Q: What surface of the target does this nanobody cover?

A: A mostly helical face of a helix-turn-helix transcriptional regulator from a Candidatus Lokiarchaeota archaeon, where hydrophobic side chains lie among charged ones. The structures and binding effects described here, however believable, are computed rather than measured.

Q: The target sequence is: METPKKLENMRKELEIISEKTRYKILLTLLASEKSLSFSRLREILPSIPENNLNYHLKILKENNFIKNEKRIGYKRSEPRSFYSLSKKSIDLFDNLGLTAVKEEFQALFKQMT

The starting nanobody is: QVQLQESGGGLVQPGGSLRLSCAASGDISNLNYLGWYRQSPGKQRELVATINGFGLAFHVYSVKGRFTISRENAKNAWYLQMNSLKPEDTGVYYCHARFPGGIDSWGQGTQVTVSS

Numbering each chain sequentially, with no antibody scheme, how do they meet?

A: The binder's Leu56 and Phe58, in CDR2, cover target residues including Leu14, Ile17 and Leu96. Its Tyr33, in CDR1, lies against target Leu96 and Gly97, and its framework adds packing and salt bridges. Each mutant is compared with the parent, the best design so far.

Q: What happens when the binder has arginine in place of Tyr33, isoleucine in place of Leu56 and alanine in place of Pro100?

A: Predicted binding is greatly reduced, and the mutant cannot be placed reliably. Tyr33 and Leu56 both rest on target Leu96 in the parent, while Pro100 in CDR3 makes no lasting contact. A charge beside that leucine may be costly.

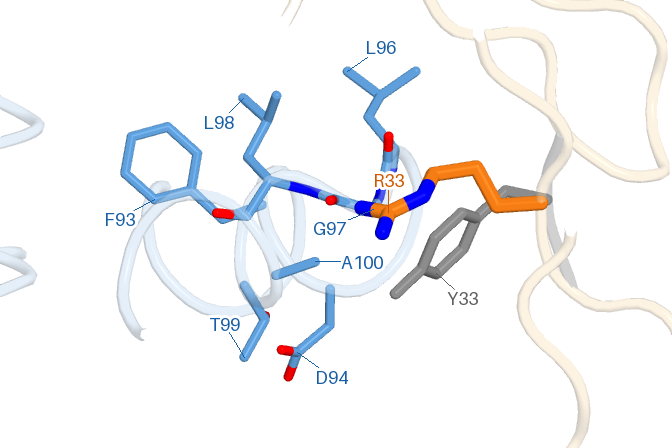
Arginine (orange) in place of Tyr33 (gray), overlaid on the parent's pose near target Leu96 and Gly97 (blue). Here and below, any dashes link polar atoms that lie close in one sampled model; only those that persist from model to model count as bonds in the text.

Q: And glutamate in place of Tyr33, isoleucine in place of Phe54 and glutamine in place of Phe58?

A: These sharply reduce predicted binding, leaving no dependable arrangement. The parent's Phe58 ring sits among target Ile17, Tyr23, Leu96 and Leu98, an oily patch that probably suits a polar amide poorly.

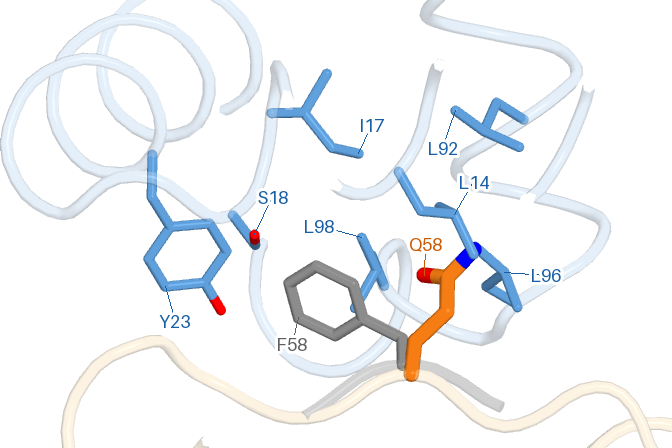
Glutamine in place of Phe58, overlaid near target Ile17, Tyr23 and Leu96.

Q: What about glycine in place of Asn32 with isoleucine in place of Phe54?

A: Predicted binding is improved, and this becomes the parent. Phe54 only grazes target Met1, whereas isoleucine lies against target Glu2, Leu7 and Met10, perhaps fitting better than a broad ring. Position 32 makes no lasting contact either way, though it could affect CDR1's shape. The gain comes despite Asn52 losing its hydrogen bond to the target's Asn95 backbone and Leu56 leaving target Leu96.

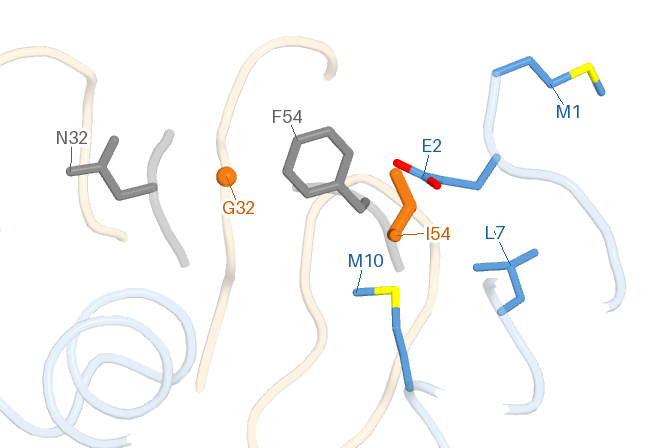
Isoleucine in place of Phe54 and glycine in place of Asn32, with target Glu2, Leu7 and Met10.

Q: How do methionine in place of Phe58 and methionine in place of His59 fare?

A: Predicted binding is much reduced, with no trustworthy placement. His59 only brushes target Ser18, so the likelier cause is trading a rigid, well-packed ring for a flexible chain.

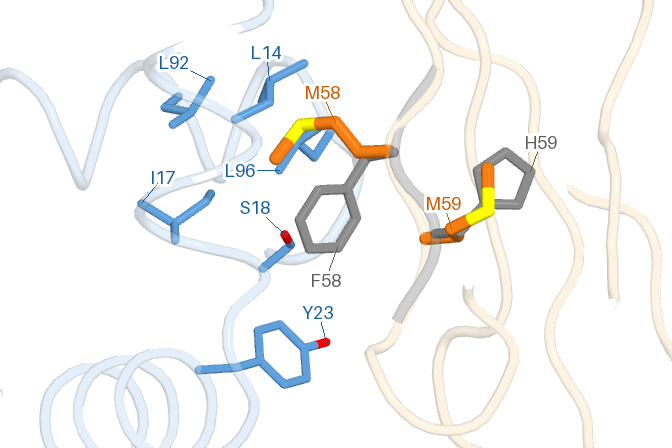
Methionines in place of Phe58 and His59, overlaid near target Ser18 and Tyr23.

Q: And valine in place of Tyr33, phenylalanine in place of Ile54 and threonine in place of Ala57?

A: The trio greatly reduces predicted binding, and the new contacts are uncertain. It removes the tyrosine covering target Asn95 to Gly97 and the isoleucine reaching target Leu7 and Met10; either loss could matter. Ala57, in CDR2, merely skims target Leu14.

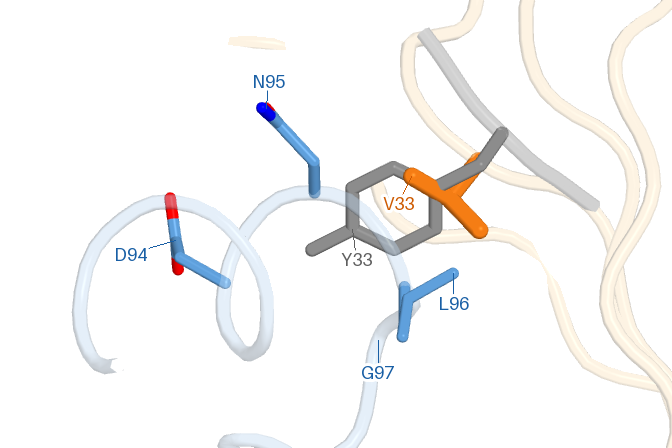
Valine in place of Tyr33, overlaid near target Asn95 to Gly97.

Q: What of histidine in place of Tyr33 with glutamine in place of Leu56?

A: Predicted binding is heavily reduced, and no clear complex emerges. Leu56 nestles against target Met10, Arg11 and Leu14 in the parent. Both swaps make packing residues more polar, which may discourage their burial.

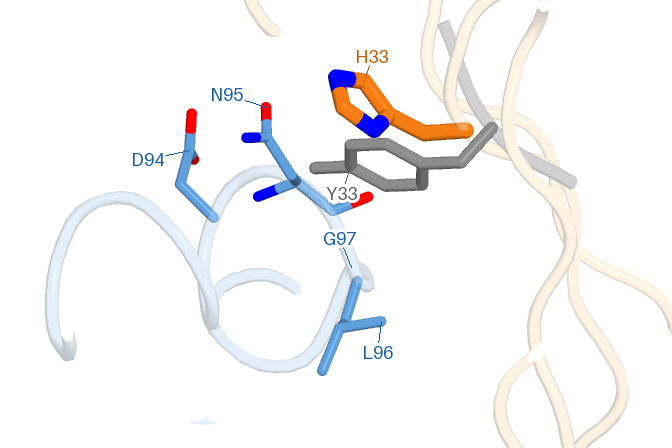
Histidine in place of Tyr33, overlaid near target Leu96 and Gly97.

Q: And leucine in place of Tyr33 with arginine in place of Thr50?

A: A large reduction in predicted binding follows, without a reliable fit. Thr50, in CDR2, touches target Leu96 and hydrogen-bonds to its backbone. A long, charged arginine may lack room there.

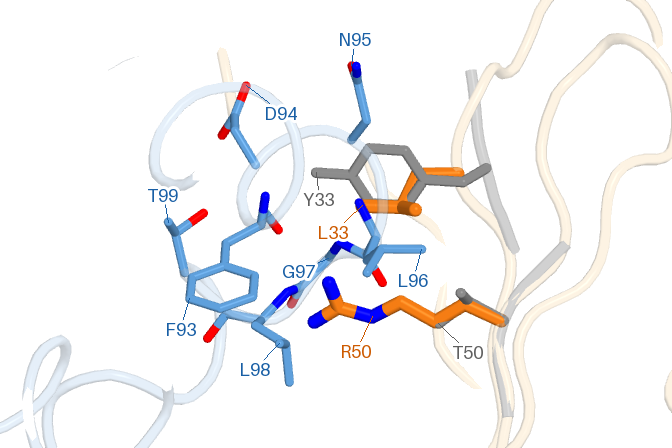
Arginine in place of Thr50 and leucine in place of Tyr33, overlaid near target Leu96.

Q: What comes of proline in place of Thr50 with serine in place of Leu56?

A: Predicted binding is greatly reduced, and the binder's position is unresolved. Proline cannot donate threonine's hydrogen bond, and serine is probably too small and polar to cover target Met10 and Leu14.

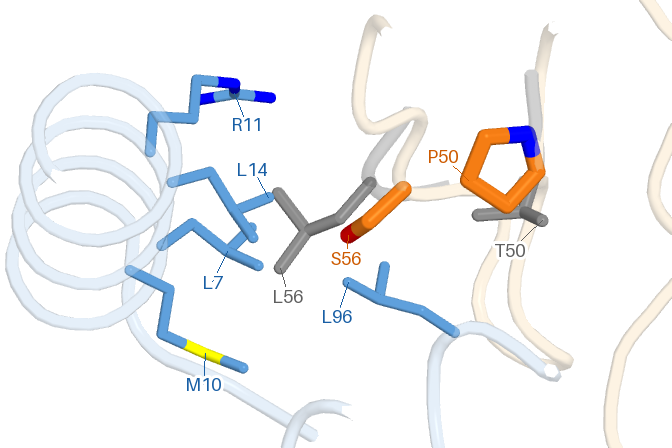
Serine in place of Leu56 and proline in place of Thr50, overlaid near target Leu14 and Leu96.

Q: And asparagine in place of Gly32, phenylalanine in place of Ile54 and tyrosine in place of Phe58?

A: Together they steeply reduce predicted binding. This is the starting sequence plus one hydroxyl on ring 58, yet unlike the start it has no credible placement. That suggests the patch around target Ile17 and Leu96 accommodates the hydroxyl poorly.

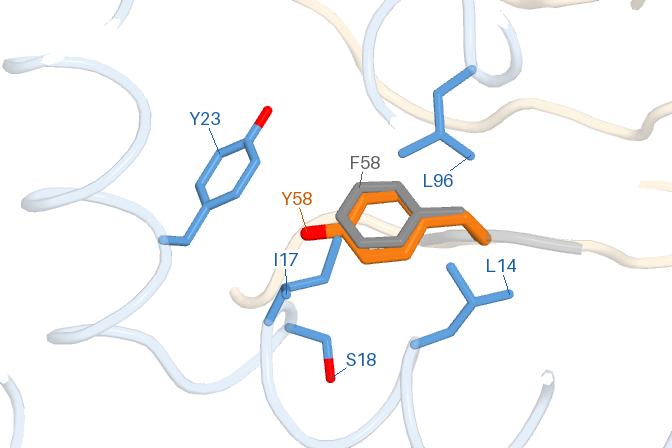
Tyrosine in place of Phe58, overlaid near target Ile17, Tyr23 and Leu96.

Q: In the binder's CDR3, what about leucine in place of His96 with asparagine in place of Arg98?

A: Predicted binding is much reduced, with the geometry left uncertain. His96 only grazes the target, but Arg98 forms a salt bridge with target Asp94 and a hydrogen bond with target Thr99. Asparagine lacks the charge and probably the reach.

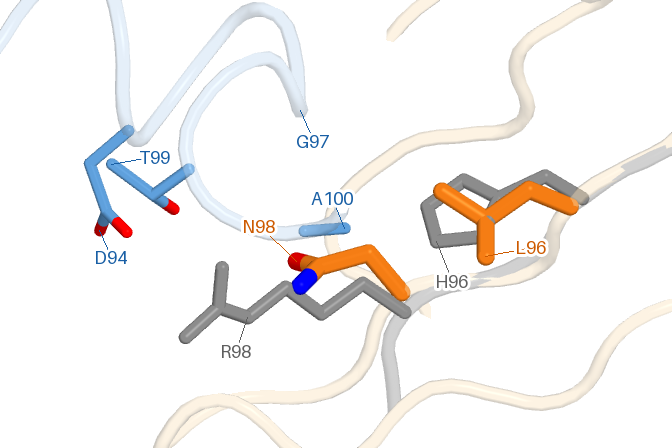
Asparagine in place of Arg98 and leucine in place of His96, overlaid near target Asp94 and Thr99.

Q: And phenylalanine in place of both Ile54 and Leu56, with glycine in place of Asp104?

A: Here predicted binding is greatly reduced. Phe54 keeps target Glu2 but loses target Leu7 and Met10. Phe56 meets target Leu7 and Arg11, giving up target Met10 and Leu14. Gly104, in CDR3, loses a faint touch on target Ala100. The rings may be too bulky to settle against this helix.

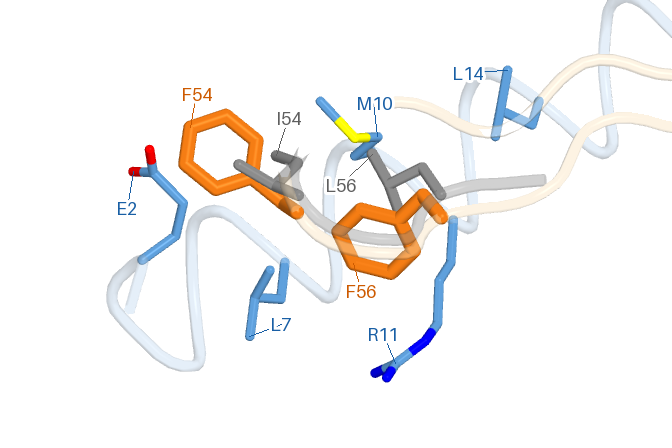
Phenylalanines in place of Leu56 and Ile54, with target Glu2, Leu7 and Arg11.

Q: What about asparagine in place of Gly32, valine in place of Tyr33 and threonine in place of Ala57?

A: Predicted binding is greatly improved, making this the parent. Valine only brushes target Asp94 to Gly97, where tyrosine packs more fully, and Arg98 gains a hydrogen bond to the target's Asp94 backbone. Perhaps a smaller neighbour lets the arginine settle. Asn32 grazes target Asn95, Thr57 skims target Leu14 as alanine does, and Ile54 loses target Leu7. The same valine and threonine fare badly alongside Gly32 and Phe54, so context appears to matter.

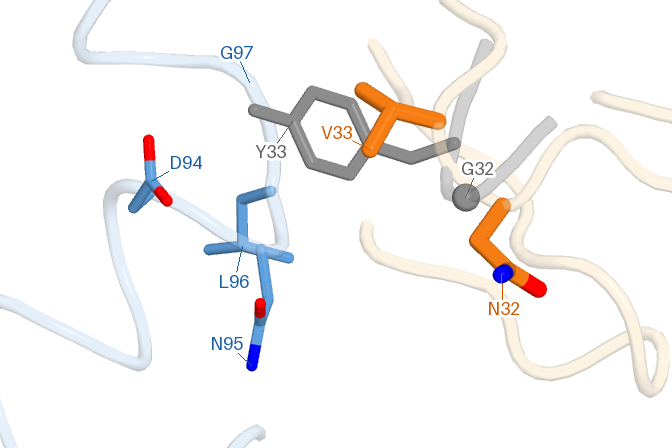
Valine in place of Tyr33 and asparagine in place of Gly32, with target Asp94 to Gly97.

Q: And isoleucine in place of Val33, aspartate in place of Leu56 and leucine in place of Arg98?

A: These sharply reduce predicted binding and yield no convincing complex. Leucine cannot reproduce Arg98's bonds to target Asp94 and Thr99, and aspartate brings charge to a hydrophobic contact. Isoleucine's own effect cannot be separated.

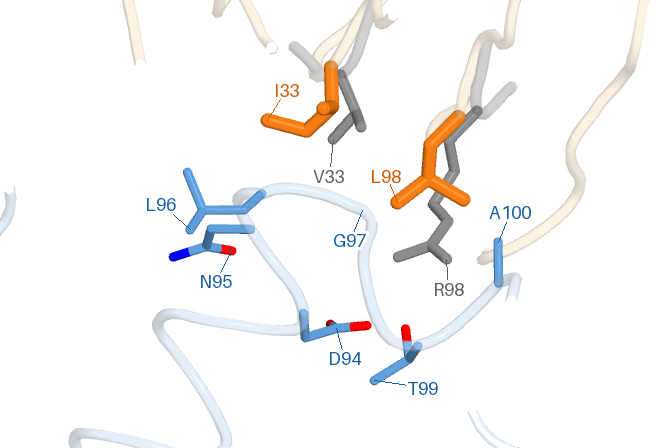
Leucine in place of Arg98 and isoleucine in place of Val33, overlaid near target Asp94 and Thr99.

Q: How does aspartate in place of Leu56 fare with leucine in place of Asp104?

A: Predicted binding is heavily reduced, with no settled orientation. In the parent, Leu56 covers target Leu7, Met10, Arg11 and Leu14, and Asp104 rests on target Ala100. Burying a carboxylate probably costs more than that nearby arginine could repay.

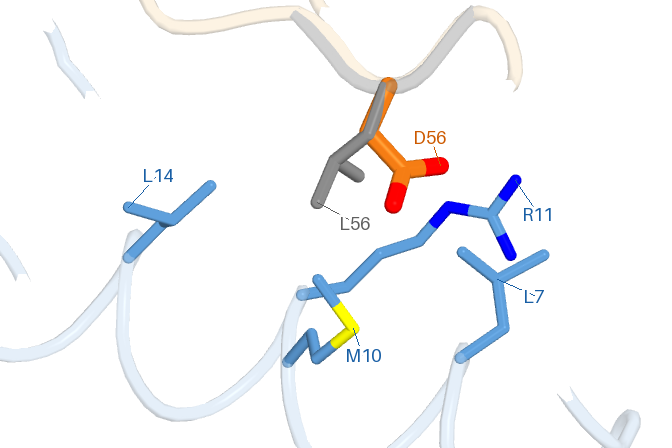
Aspartate in place of Leu56, overlaid near target Met10, Arg11 and Leu14.

Q: And histidine in place of Val33 with tyrosine in place of Asp104?

A: The pair greatly reduces predicted binding. Both add rings, possibly crowding target Gly97 and Ala100, but there is no reliable structure to confirm it.

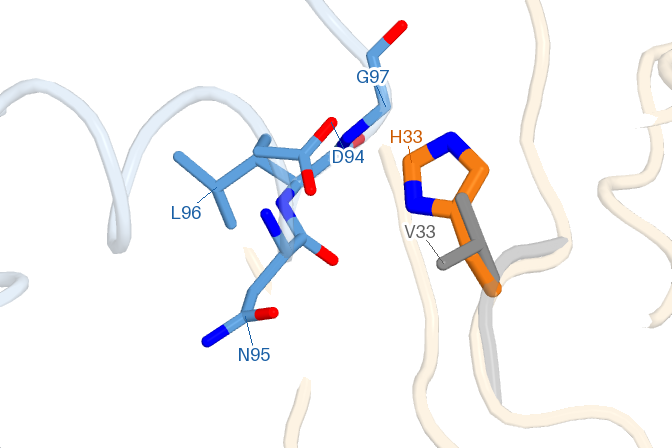
Histidine in place of Val33, overlaid near target Asp94 to Gly97.

Q: What of tyrosine in place of Val33 with leucine in place of Ile103?

A: Predicted binding is much reduced. Tyrosine presses on target Gly97, while Arg98 loses its salt bridge and backbone hydrogen bond to target Asp94, and His96 leaves target Ala100. New contacts, from Tyr37 to target Ala100 and Thr50 to the target's Leu96 backbone, apparently cannot compensate. Position 103 makes no lasting contact either way, so tyrosine is the likelier cause.

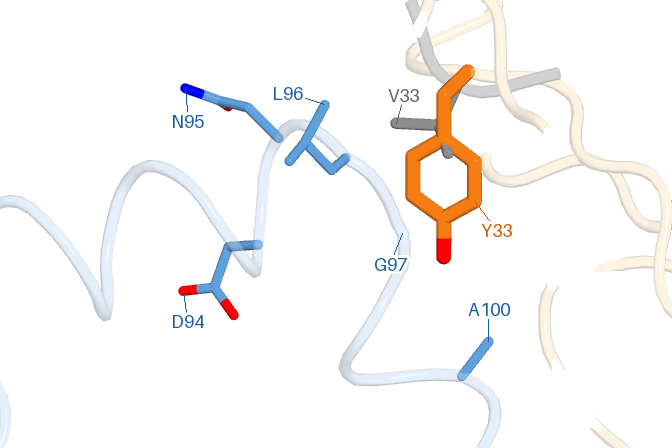
Tyrosine in place of Val33, with target Asp94, Gly97 and Ala100.

Q: And leucine in place of Ile54 with glutamine in place of Phe58?

A: The reduction in predicted binding is large, and the placement doubtful. Ile54 leans only on target Glu2, whereas Phe58 spans target Leu14, Ile17, Ser18, Tyr23 and Leu96, so losing the ring probably matters more.

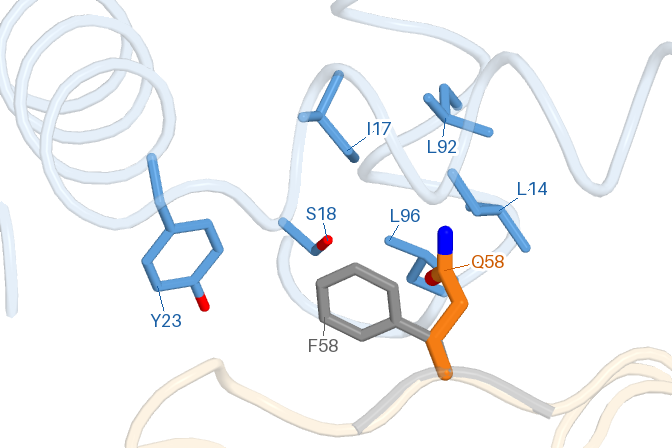
Glutamine in place of Phe58, overlaid near target Leu14, Tyr23 and Leu96.

Q: What about arginine in place of Asn52 with proline in place of Phe58?

A: Predicted binding is steeply reduced, without a dependable fit. Proline removes the aromatic surface and may distort the backbone, while arginine adds bulk and charge where Asn52 just reaches target Met10.

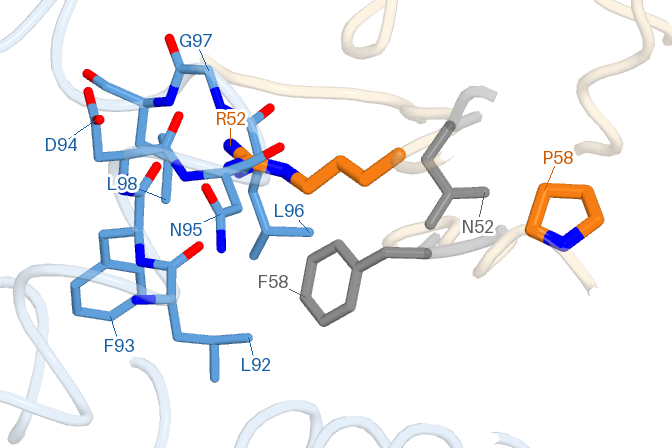
Proline in place of Phe58 and arginine in place of Asn52, overlaid near target Asn95 and Leu96.

Q: And methionine in place of Phe58 with lysine in place of Arg98?

A: They greatly reduce predicted binding, leaving the new contacts unknown. Hydrophobicity and charge are preserved, so shape may matter: methionine lacks the flat ring, and lysine lacks the forked tip with which arginine can engage both target Asp94 and Thr99.

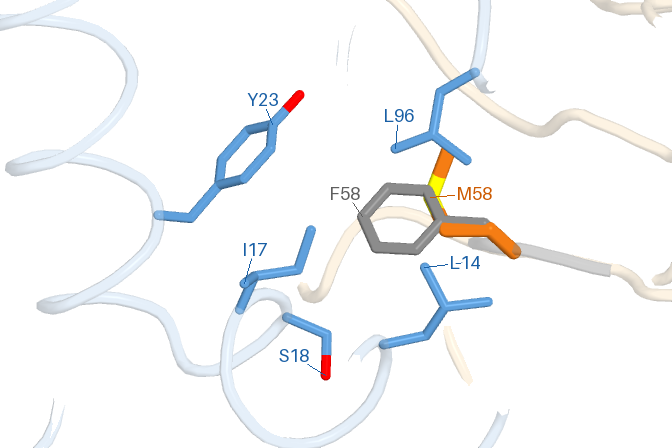
Methionine in place of Phe58, overlaid near target Ile17, Tyr23 and Leu96.

Q: Which design comes out best overall?

A: The one with valine in place of Tyr33, isoleucine in place of Phe54 and threonine in place of Ala57, with Asn32 restored. Its predicted binding is greatly improved over the start, and its interface is modelled with confidence.

Its sequence is: QVQLQESGGGLVQPGGSLRLSCAASGDISNLNVLGWYRQSPGKQRELVATINGIGLTFHVYSVKGRFTISRENAKNAWYLQMNSLKPEDTGVYYCHARFPGGIDSWGQGTQVTVSS

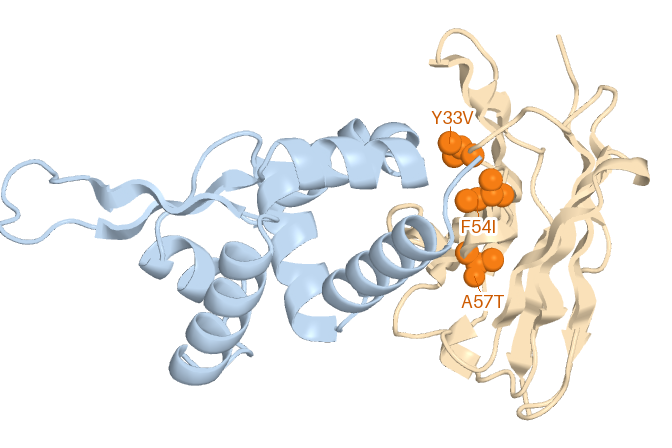
The final complex, with the target pale blue, the binder pale orange and side chains differing from the start as orange spheres.

Q: What does this target want from a binder?

A: The predictions favor a hydrophobic CDR2 core: leucine at 56 against target Met10 and Leu14, phenylalanine at 58 among target Ile17, Tyr23 and Leu96, and a compact threonine at 50. They also favor arginine at 98 facing target Asp94 and Thr99, and a small valine at 33 when accompanied by Asn32, Ile54 and Thr57. The unvaried framework contributes too: Tyr37 and Trp106 cover target Val101, while Arg45 and Lys64 pair with target Glu104 and Glu15.

Because the swaps come in groups, these preferences are mostly inferences. The predictions argue against polar or aromatic residues at 56, replacing Phe58 or Arg98 even conservatively, and putting a ring back at 33.